A lysine on a loop of the target is held in two ways by the starting nanobody: through a salt bridge from CDR1 and a backbone hydrogen bond from the framework. The target is a GLPGLI family protein from Psychroflexus, possibly a single domain of it. Elsewhere in the site, it presents a helical patch of leucine, isoleucine and methionine to CDR2.

Target sequence: MFKKKLRFFIIIFIVSYSVYSQNKKGEIMYGQRVEKMYIDTTSIDNSDLKSIMVELFEEKQKLLSSDESYYSLKFNEGKSVFTTLNFMNNDKNKVLNNKLVKGTYFINILDNSIYHKGNFMGEDLIIFYDKQPYEDWKITDEKKVILGYNCIKAETIRQNEKGVKTKVTAWFTTDINLNYGPKNYFGLPGLIIELHELDSVYYVQKIKFKNVTLDKIDPNDKKIITYQDYVKKVNGSIRF

Starting nanobody: EVQLVESGGGLVQAGGSLRLSCVASGIDVEFYVLAWYRQPPGNERDWVATIVEFYELYADSVKGRFTVSRDNAKNTLYLQMNSLEPEDTATYYCWDYNNKIWGQGTLVTVSS

Predicted structure:
């Protein structure tokens, strides 16, 4: 058992080094869709509310059903920047933007650093995570083909700043030996092709290996707050 | 564990106002559907108001007088009650449609 784990670790290191040398830079375009309603409407006794819940689900599903790439993940040698793409300002895009991921994620896979830049509680902040806000990935035996990629299912549990735990599922492929994913999800032994979180599925649409310029975070920026301090700030606003 | 804690009830004169709060834990009010119900003395619980995304829904008896709202940062659902009438006297409850859980309730008494 010990020798098998050491050989397995050595093999993983060698493969990762080879891919890192060959496929250093690029951009991955991610979409978003809604697959299932988050609430069971059969439990809703108010018929008007039930109808509105169904209409809202169908409207969001239709709004996000296009082939649009909503997200760009630019990567360079273990660093990545995941951001929501800007769309023209109109009534449809105002509604759309409210359904999309907020802010920009800056990740360095080599040192596991995560910065989340955005507007939080009415403030412009850069949240620094000294550890991922989800449990270590559990890689399962489940497999399927997604968009022609051979994918393996992995699972985790995310806890948000309000203490709410959510099951998260990733389908990752070893066909593409990149350790990136949408938002702050990363570190699987292959590219995350699909990520299931709440009612949303984030999925790969395009992969381009090309030169990219990554935006950077100044580590001395005064807007930086640790995730622990951000959680305290949020919890200080909750009263019983 | 999911908890809903109502507060802000009390005694108020007819024509007065109160603001009720429902503080949630173990759920996220942004993604969960919460509602206000009320139970008048000796009666069943009646739906009062719900907020879902940008929709505000009201029972006919409270339209134009009550406003439901939420503060996602504080994980709190509110009910602003204006122009209160003696018929609004009830125990007011917060309800979570996702988990099927009631809060403990807060008593509102409107005197004539």
């Amino acid at each position: 058992m010990f020798k098998k784990k050491l050989r397995f670790f050595i093999i993983i290191f060698i493969v990762s080094y080879s891919v890192y040398s060959q496929n250093k830079k690029g951009e991955i375009m991610y979409g978003q869709r809604v697959e299932k309603m988050y609430i069971d409407t059969t439990s809703i006794d108010n018929s008007d509310l039930k109808s509105i819940m169904v209409e809202l689900f169908e409207e969001k599903q239709k709004l996000l059903s296009s082939d649009e790439s909503y997200y760009s993940l630019k990567f360079n040698e273990g660093k990545s920047v995941f951001t929501t793409l800007n769309f023209m300002n109109n009534d449809k895009n105002k509604v759309l933007n409210n359904k999309l991921v907020k802010g920009t994620y800056f990740i360095n896979i080599l040192d596991n650093s995560i910065y989340h830049k955005g507007n939080f509680m009415g403030e412009d902040l850069i949240i620094f995570y000294d550890k991922q806000p989800y449990e270590d990935w559990k890689i399962t035996d489940e497999k399927k083909v997604i968009l022609g990629y051979n994918c393996i299912k992995a699972e985790t549990i995310r806890q948000n700043e309000k203490g709410v735990k959510t099951k998260v599922t990733a389908w990752f492929t070893t066909d593409i030996n990149l350790n990136y994913g949408p938002k702050n999800y990363f570190g699987l032994p292959g590219l995350i092709i699909e990520l299931h979180e709440l009612d949303s599925v984030y999925y790969v649409q395009k992969i381009k290996f090309k030169n990219v310029t990554l935006d950077k975070i100044d580590p001395n920026d005064k807007k930086i707050i640790t995730y622990q301090d951000y959680v305290k700030k949020v919890n200080g606003s909750i009263r019983f | 564990e999911v908890q809903l804690v109502e507060s802000g009830g009390g005694l108020v004169q007819a024509g007065g106002s109160l603001r009720l709060s429902c503080v949630a834990s173990g759920i996220d009010v942004e993604f969960y559907v919460l509602a206000w119900y009320r139970q008048p003395p000796g009666n069943e619980r009646d739906w009062v108001a719900t907020i879902v995304e940008f929709y505000e829904l009201y029972a006919d008896s409270v339209k134009g007088r009550f406003t439901v709202s939420r503060d996602n940062a504080k994980n709190t659902l509110y009910l602003q009650m204006n122009s209160l009438e003696p018929e609004d006297t009830a125990t007011y409850y917060c309800w979570d449609y996702n988990n099927k859980i009631w809060g403990q309730g807060t008593l509102v008494t409107v005197s004539s």

All structures and binding effects described here come from computer prediction, not from experiment. Residues are numbered sequentially along each chain, without an antibody numbering scheme. Every change is made in the nanobody, and each mutant is compared with the parent, the best design up to that point.

## Mutant 1: T50V and L57D

In the nanobody's CDR2, Thr50 rests against target Leu49, while Leu57 touches both Leu49 and Ile52. Changing them to valine and aspartate reduces predicted binding.

The mutant cannot be placed reliably on the target, so its contacts are unknown. Valine is about the size of threonine, which makes the aspartate the likelier problem: burying a charge against hydrocarbon is costly.

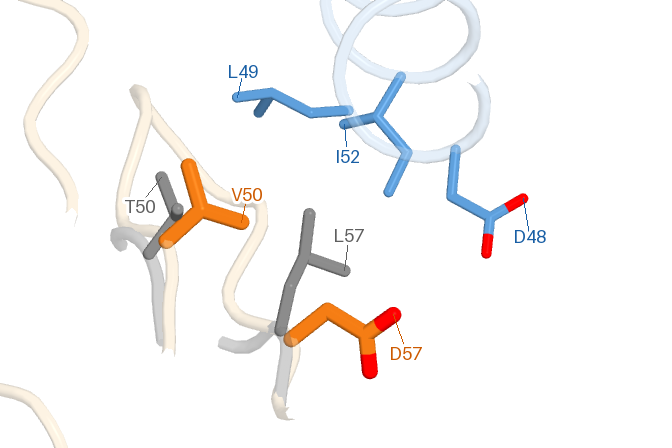
L57D and T50V, overlaid on the parent's pose near target Asp48, Leu49 and Ile52, with old side chains gray, new ones orange and target residues blue. Each close-up shows one of several predicted models, with close polar atoms joined by dashes; the text follows the consensus of the predictions, so the two can differ.

## Mutant 2: V52H and L57F

Both changes put rings into CDR2, where Val52 lies against target Met53 and Leu56, and Leu57 against target Leu49 and Ile52. The pair is computed to be unfavorable.

No dependable binding mode emerges. Phenylalanine keeps position 57 hydrophobic, but either ring may be too bulky for a surface that compact, branched side chains already cover.

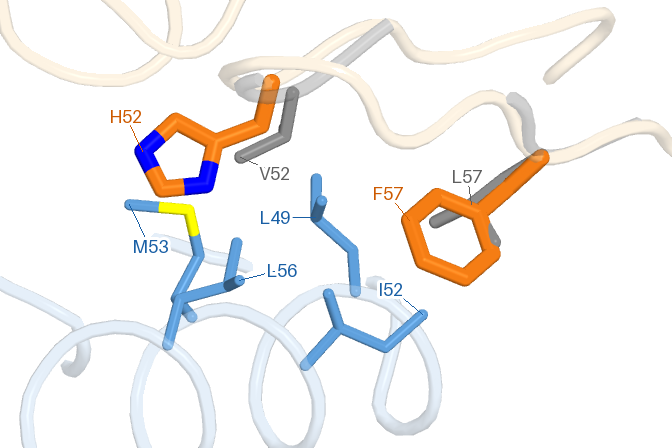
L57F and V52H, overlaid on the parent's pose beside target Leu49, Ile52, Met53 and Leu56.

## Mutant 3: G26L, L57R and K100L

Gly26 in CDR1 only grazes target Val164, and Lys100 in CDR3 is just within reach of target Ser43. Both become leucine, while Leu57, on target Leu49 and Ile52, becomes arginine. The predicted effect is negative.

The pose is uncertain. A charge at position 57 may again be a poor match for the helix, though the other changes could contribute.

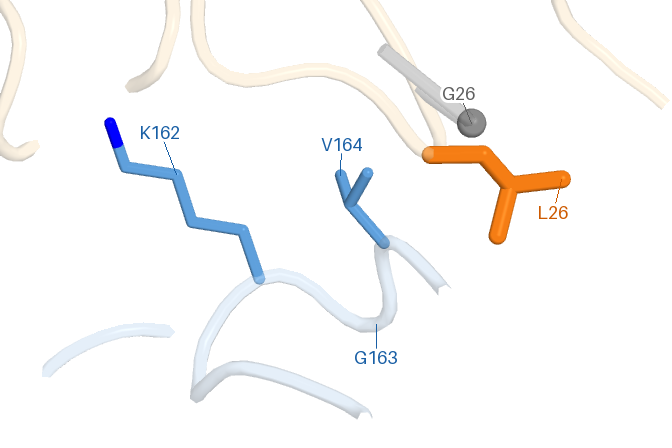
G26L, overlaid on the parent's pose near target Lys162, Gly163 and Val164.

## Mutant 4: Y32H and N98R

Tyr32 in CDR1 leans on target Tyr38, and Asn98 in CDR3 on the neighboring Ile39. With histidine and arginine in their places, predicted binding is reduced.

The model offers no trustworthy complex. Histidine has less nonpolar surface than tyrosine, and arginine brings length and charge next to an isoleucine, so either could loosen the fit to this loop.

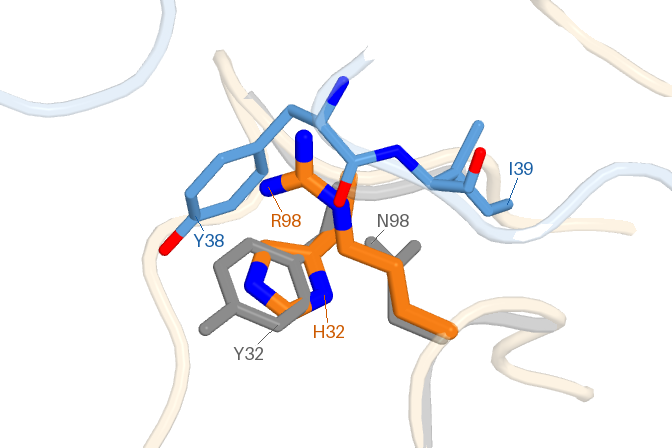
N98R and Y32H, overlaid on the parent's pose at target Tyr38 and Ile39.

## Mutant 5: T50Y, E53V and N98I

This mutant replaces Thr50, which contacts target Leu49, and Asn98, which contacts target Ile39. It also replaces Glu53 in CDR2, which touches target Leu56 and forms a salt bridge with Lys99. Together, the changes are computed to be unfavorable.

Its placement is unresolved. Valine cannot maintain the salt bridge, and the added hydrophobic bulk evidently does not compensate.

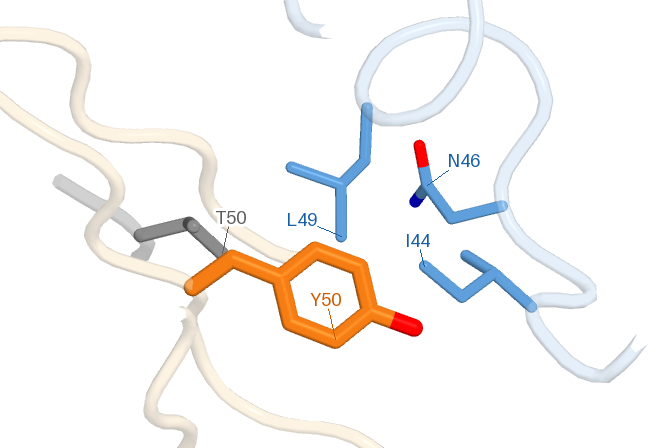
T50Y beside target Ile44, Asn46 and Leu49.

## Mutant 6: I27F, Y55H and Y97K

Ile27 in CDR1 brushes target Val164, and Tyr55 in CDR2 covers target Ile52 and Leu56. Tyr97 in CDR3 sits among target Ile39, Ile44 and Leu49. Replacing all three has a negative predicted effect.

There is no reliable pose to inspect. Lysine at position 97 is a plausible culprit, since it puts a charge where a ring meets aliphatic side chains.

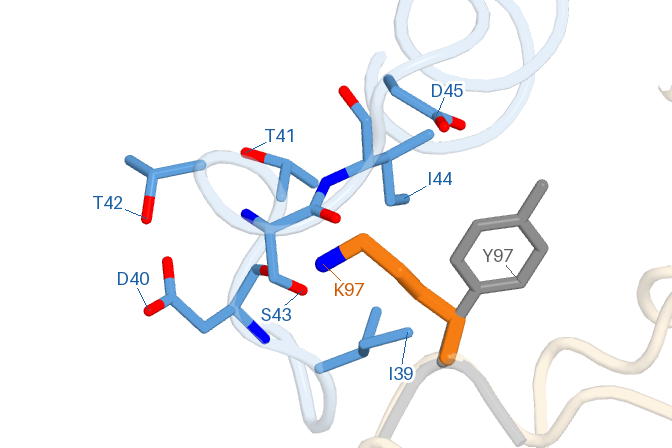
Y97K, overlaid on the parent's pose along the target stretch from Ile39 to Asp45.

## Mutant 7: G26S, I27W and Y55D

Gly26 and Ile27 make only glancing contact with target Val164, whereas Tyr55 lies on target Ile52 and Leu56. Predicted binding is reduced when they become serine, tryptophan and aspartate.

The prediction settles on no clear arrangement. Aspartate may suit the nonpolar helix poorly, and tryptophan could crowd CDR1.

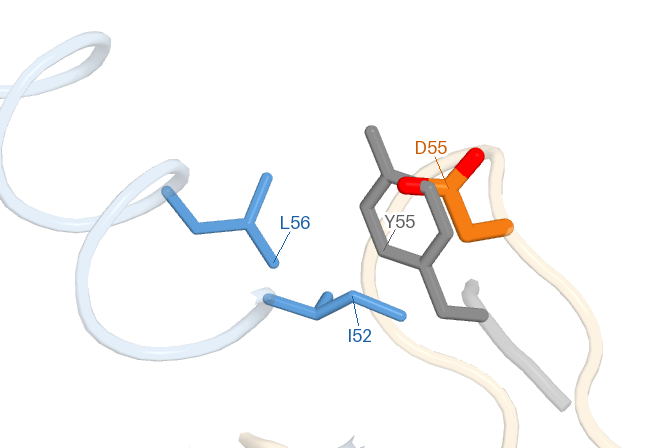
Y55D next to target Ile52 and Leu56.

## Mutant 8: F31D and N98G

Phe31 in CDR1 contacts target Leu198, and Asn98 contacts target Ile39. The combination of aspartate and glycine is computed to be unfavorable.

This complex is also poorly defined. Glycine removes a contacting side chain and may make CDR3 more flexible, but this mutant cannot separate that effect from the aspartate's.

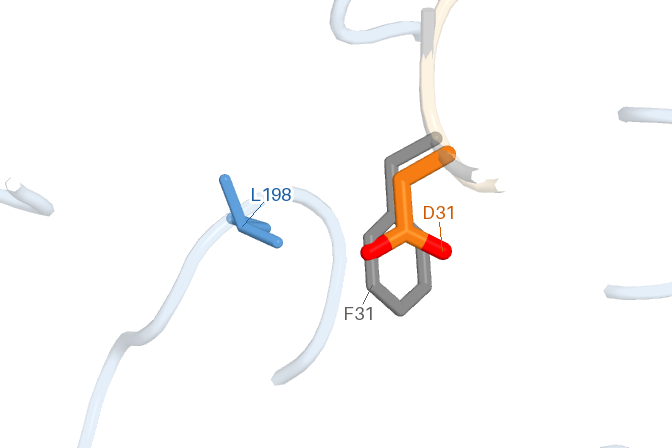
F31D beside target Leu198.

## Mutant 9: G26L, Y55V and Y97F

Gly26, at the edge of target Val164, becomes leucine. Tyr55, on target Ile52 and Leu56, shrinks to valine, and Tyr97, among target Ile39, Ile44 and Leu49, loses its hydroxyl. Predicted binding is improved, and this mutant becomes the parent.

Leu26 now meets target Gly163, Val55 keeps contact with target Leu56, and Phe97 stays on target Ile39 and Ile44. Target Leu49 gains the nanobody's framework Trp47 as a partner while losing positions 50, 57 and 97. The hydrogen bond from nanobody Tyr37 to target Asp45 also disappears.

Purely nonpolar side chains may let the interface settle into a better fit, but no single change can be credited. G26L also appears in mutant 3, so its company matters.

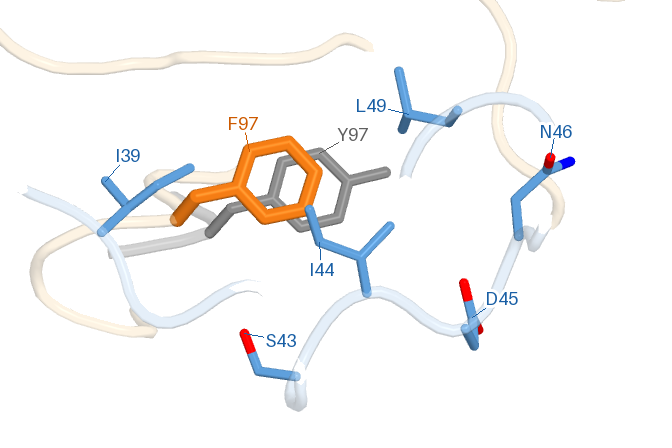
Y97F among target Ile39, Ser43, Ile44, Asp45, Asn46 and Leu49.

## Mutant 10: F31D and F54E

Two phenylalanines become acidic: Phe31, against target Leu198, and Phe54 in CDR2, against the target's own Asn98. The predicted effect is strongly positive, and both changes pass into the new parent.

Asp31 still touches target Leu198, while Glu54 has no persistent partner. These contacts do not explain the gain. F31D is shared with mutant 8, so the difference between the two outcomes may lie in the accompanying change or in the altered parent.

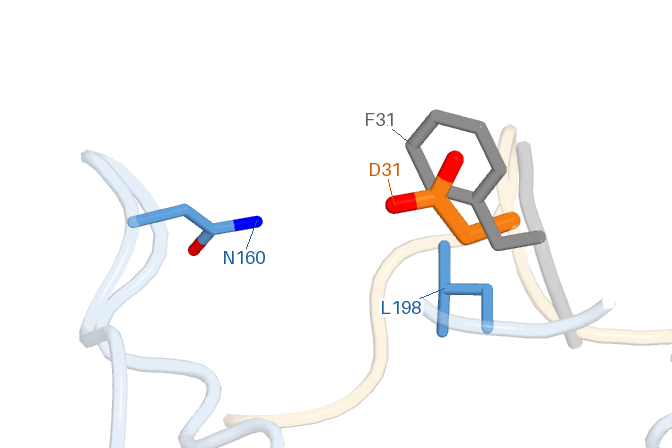
F31D near target Asn160 and Leu198.

## Mutant 11: D28H, Y32V and T50V

Asp28 in CDR1 makes the salt bridge to target Lys162 and a hydrogen bond to target Asn160. In this parent, Tyr32 rests on target Val164, and Thr50 scarcely reaches target Leu49. Changing all three sharply reduces predicted binding.

The nanobody no longer has a well-defined position. Histidine lacks the negative charge that pairs with the lysine, a likely cost, although shrinking Tyr32 may also matter.

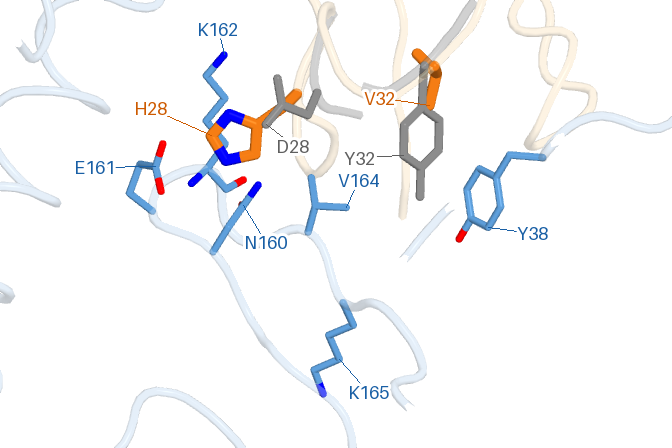
D28H and Y32V, overlaid on the parent's pose near target Tyr38, Asn160, Glu161, Lys162, Val164 and Lys165.

## Mutant 12: L26Y, V55I and L57Y

Each change enlarges a side chain: Leu26 on target Gly163, Val55 on target Leu56, and Leu57 on target Ile52. The set is computed to be highly unfavorable.

With no credible pose, crowding is only an inference. It does agree with mutant 2, which also carries a ring at position 57.

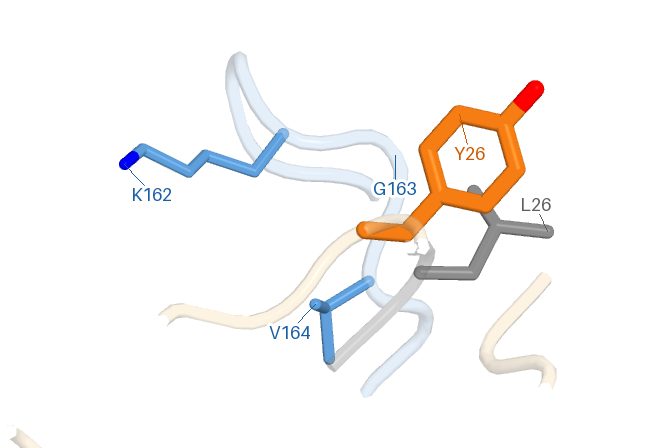
L26Y beside target Lys162, Gly163 and Val164.

## Mutant 13: D31S and V55R

Asp31, touching target Leu198, becomes serine, and Val55, touching target Leu56, becomes arginine. Predicted binding is greatly reduced.

Arg55 keeps the Leu56 contact and adds a salt bridge to target Glu59. However, Ser31 holds no lasting contact, nanobody Glu53 stops packing against target Lys60, and nanobody Asn98 leaves target Ile39. Exposed salt bridges often contribute little because water competes for both charges, and this one apparently cannot offset the losses.

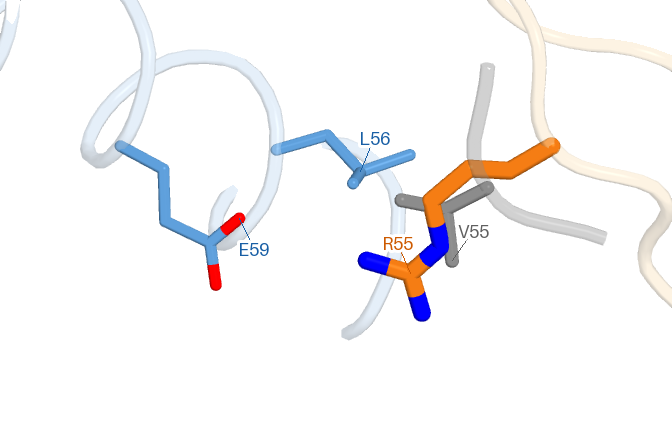
V55R with target Leu56 and Glu59.

## Mutant 14: E30A, E53A and V55Y

Glu30 in CDR1 has no regular target partner. Glu53 forms salt bridges with target Lys60 and Lys99, though it also lies near the like-charged Asp199. Both become alanine, while Val55, on target Leu56, returns to tyrosine. The predicted effect is strongly negative.

No convincing pose is found. Losing the lysine pairings probably outweighs any relief of repulsion, in line with mutant 5, but the restored ring may share the blame.

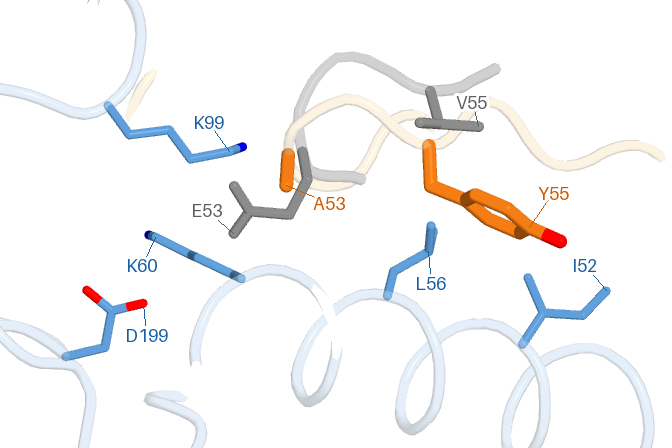
E53A and V55Y, overlaid on the parent's pose near target Ile52, Leu56, Lys60, Lys99 and Asp199.

## What the predictions favor

The best design is mutant 10, carrying G26L, F31D, F54E, Y55V and Y97F. Its predicted binding is greatly improved over the start, and its interface is modelled with moderate confidence.

Final nanobody: EVQLVESGGGLVQAGGSLRLSCVASLIDVEDYVLAWYRQPPGNERDWVATIVEEVELYADSVKGRFTVSRDNAKNTLYLQMNSLEPEDTATYYCWDFNNKIWGQGTLVTVSS

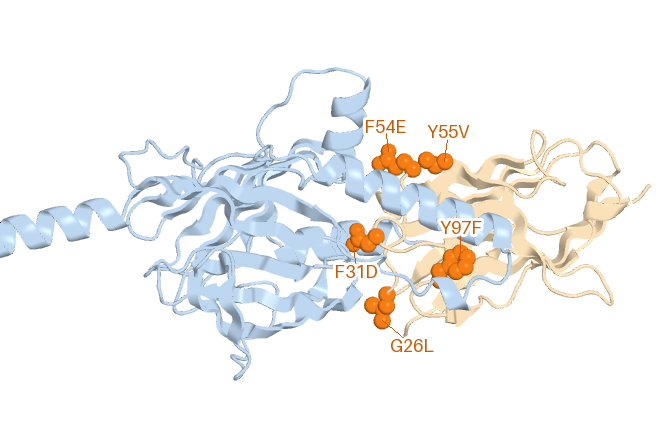
The whole final complex, with the target pale blue, the nanobody pale orange and side chains that differ from the start as orange spheres.

Because every mutant combines changes, preferences at single positions remain inferences. On the target helix bearing Ile52, Met53 and Leu56, the predictions favor compact aliphatic side chains: the nanobody's Val52, Val55 and Leu57. Target Ile39 and Ile44 suit a nonpolar ring, Phe97, with nanobody Val33 and Asn98 also covering Ile39.

The target's lysines favor acidic partners, Asp28 for Lys162 and Glu53 for Lys60 and Lys99. Around them, the best design keeps Leu26 on target Gly163, Tyr32 on target Val164, and the jointly introduced Asp31 and Glu54. Its framework contributes too, with Trp47 on target Leu49, Asn72 and Asn75 at target Lys162, and Val5, Val23 and Ser25 on target Phe240, though none of these is varied.

The predictions argue against charges at positions 55, 57 and 97, rings at 52 and 57, replacing the nanobody's Asn98, and giving up the acids at 28 and 53.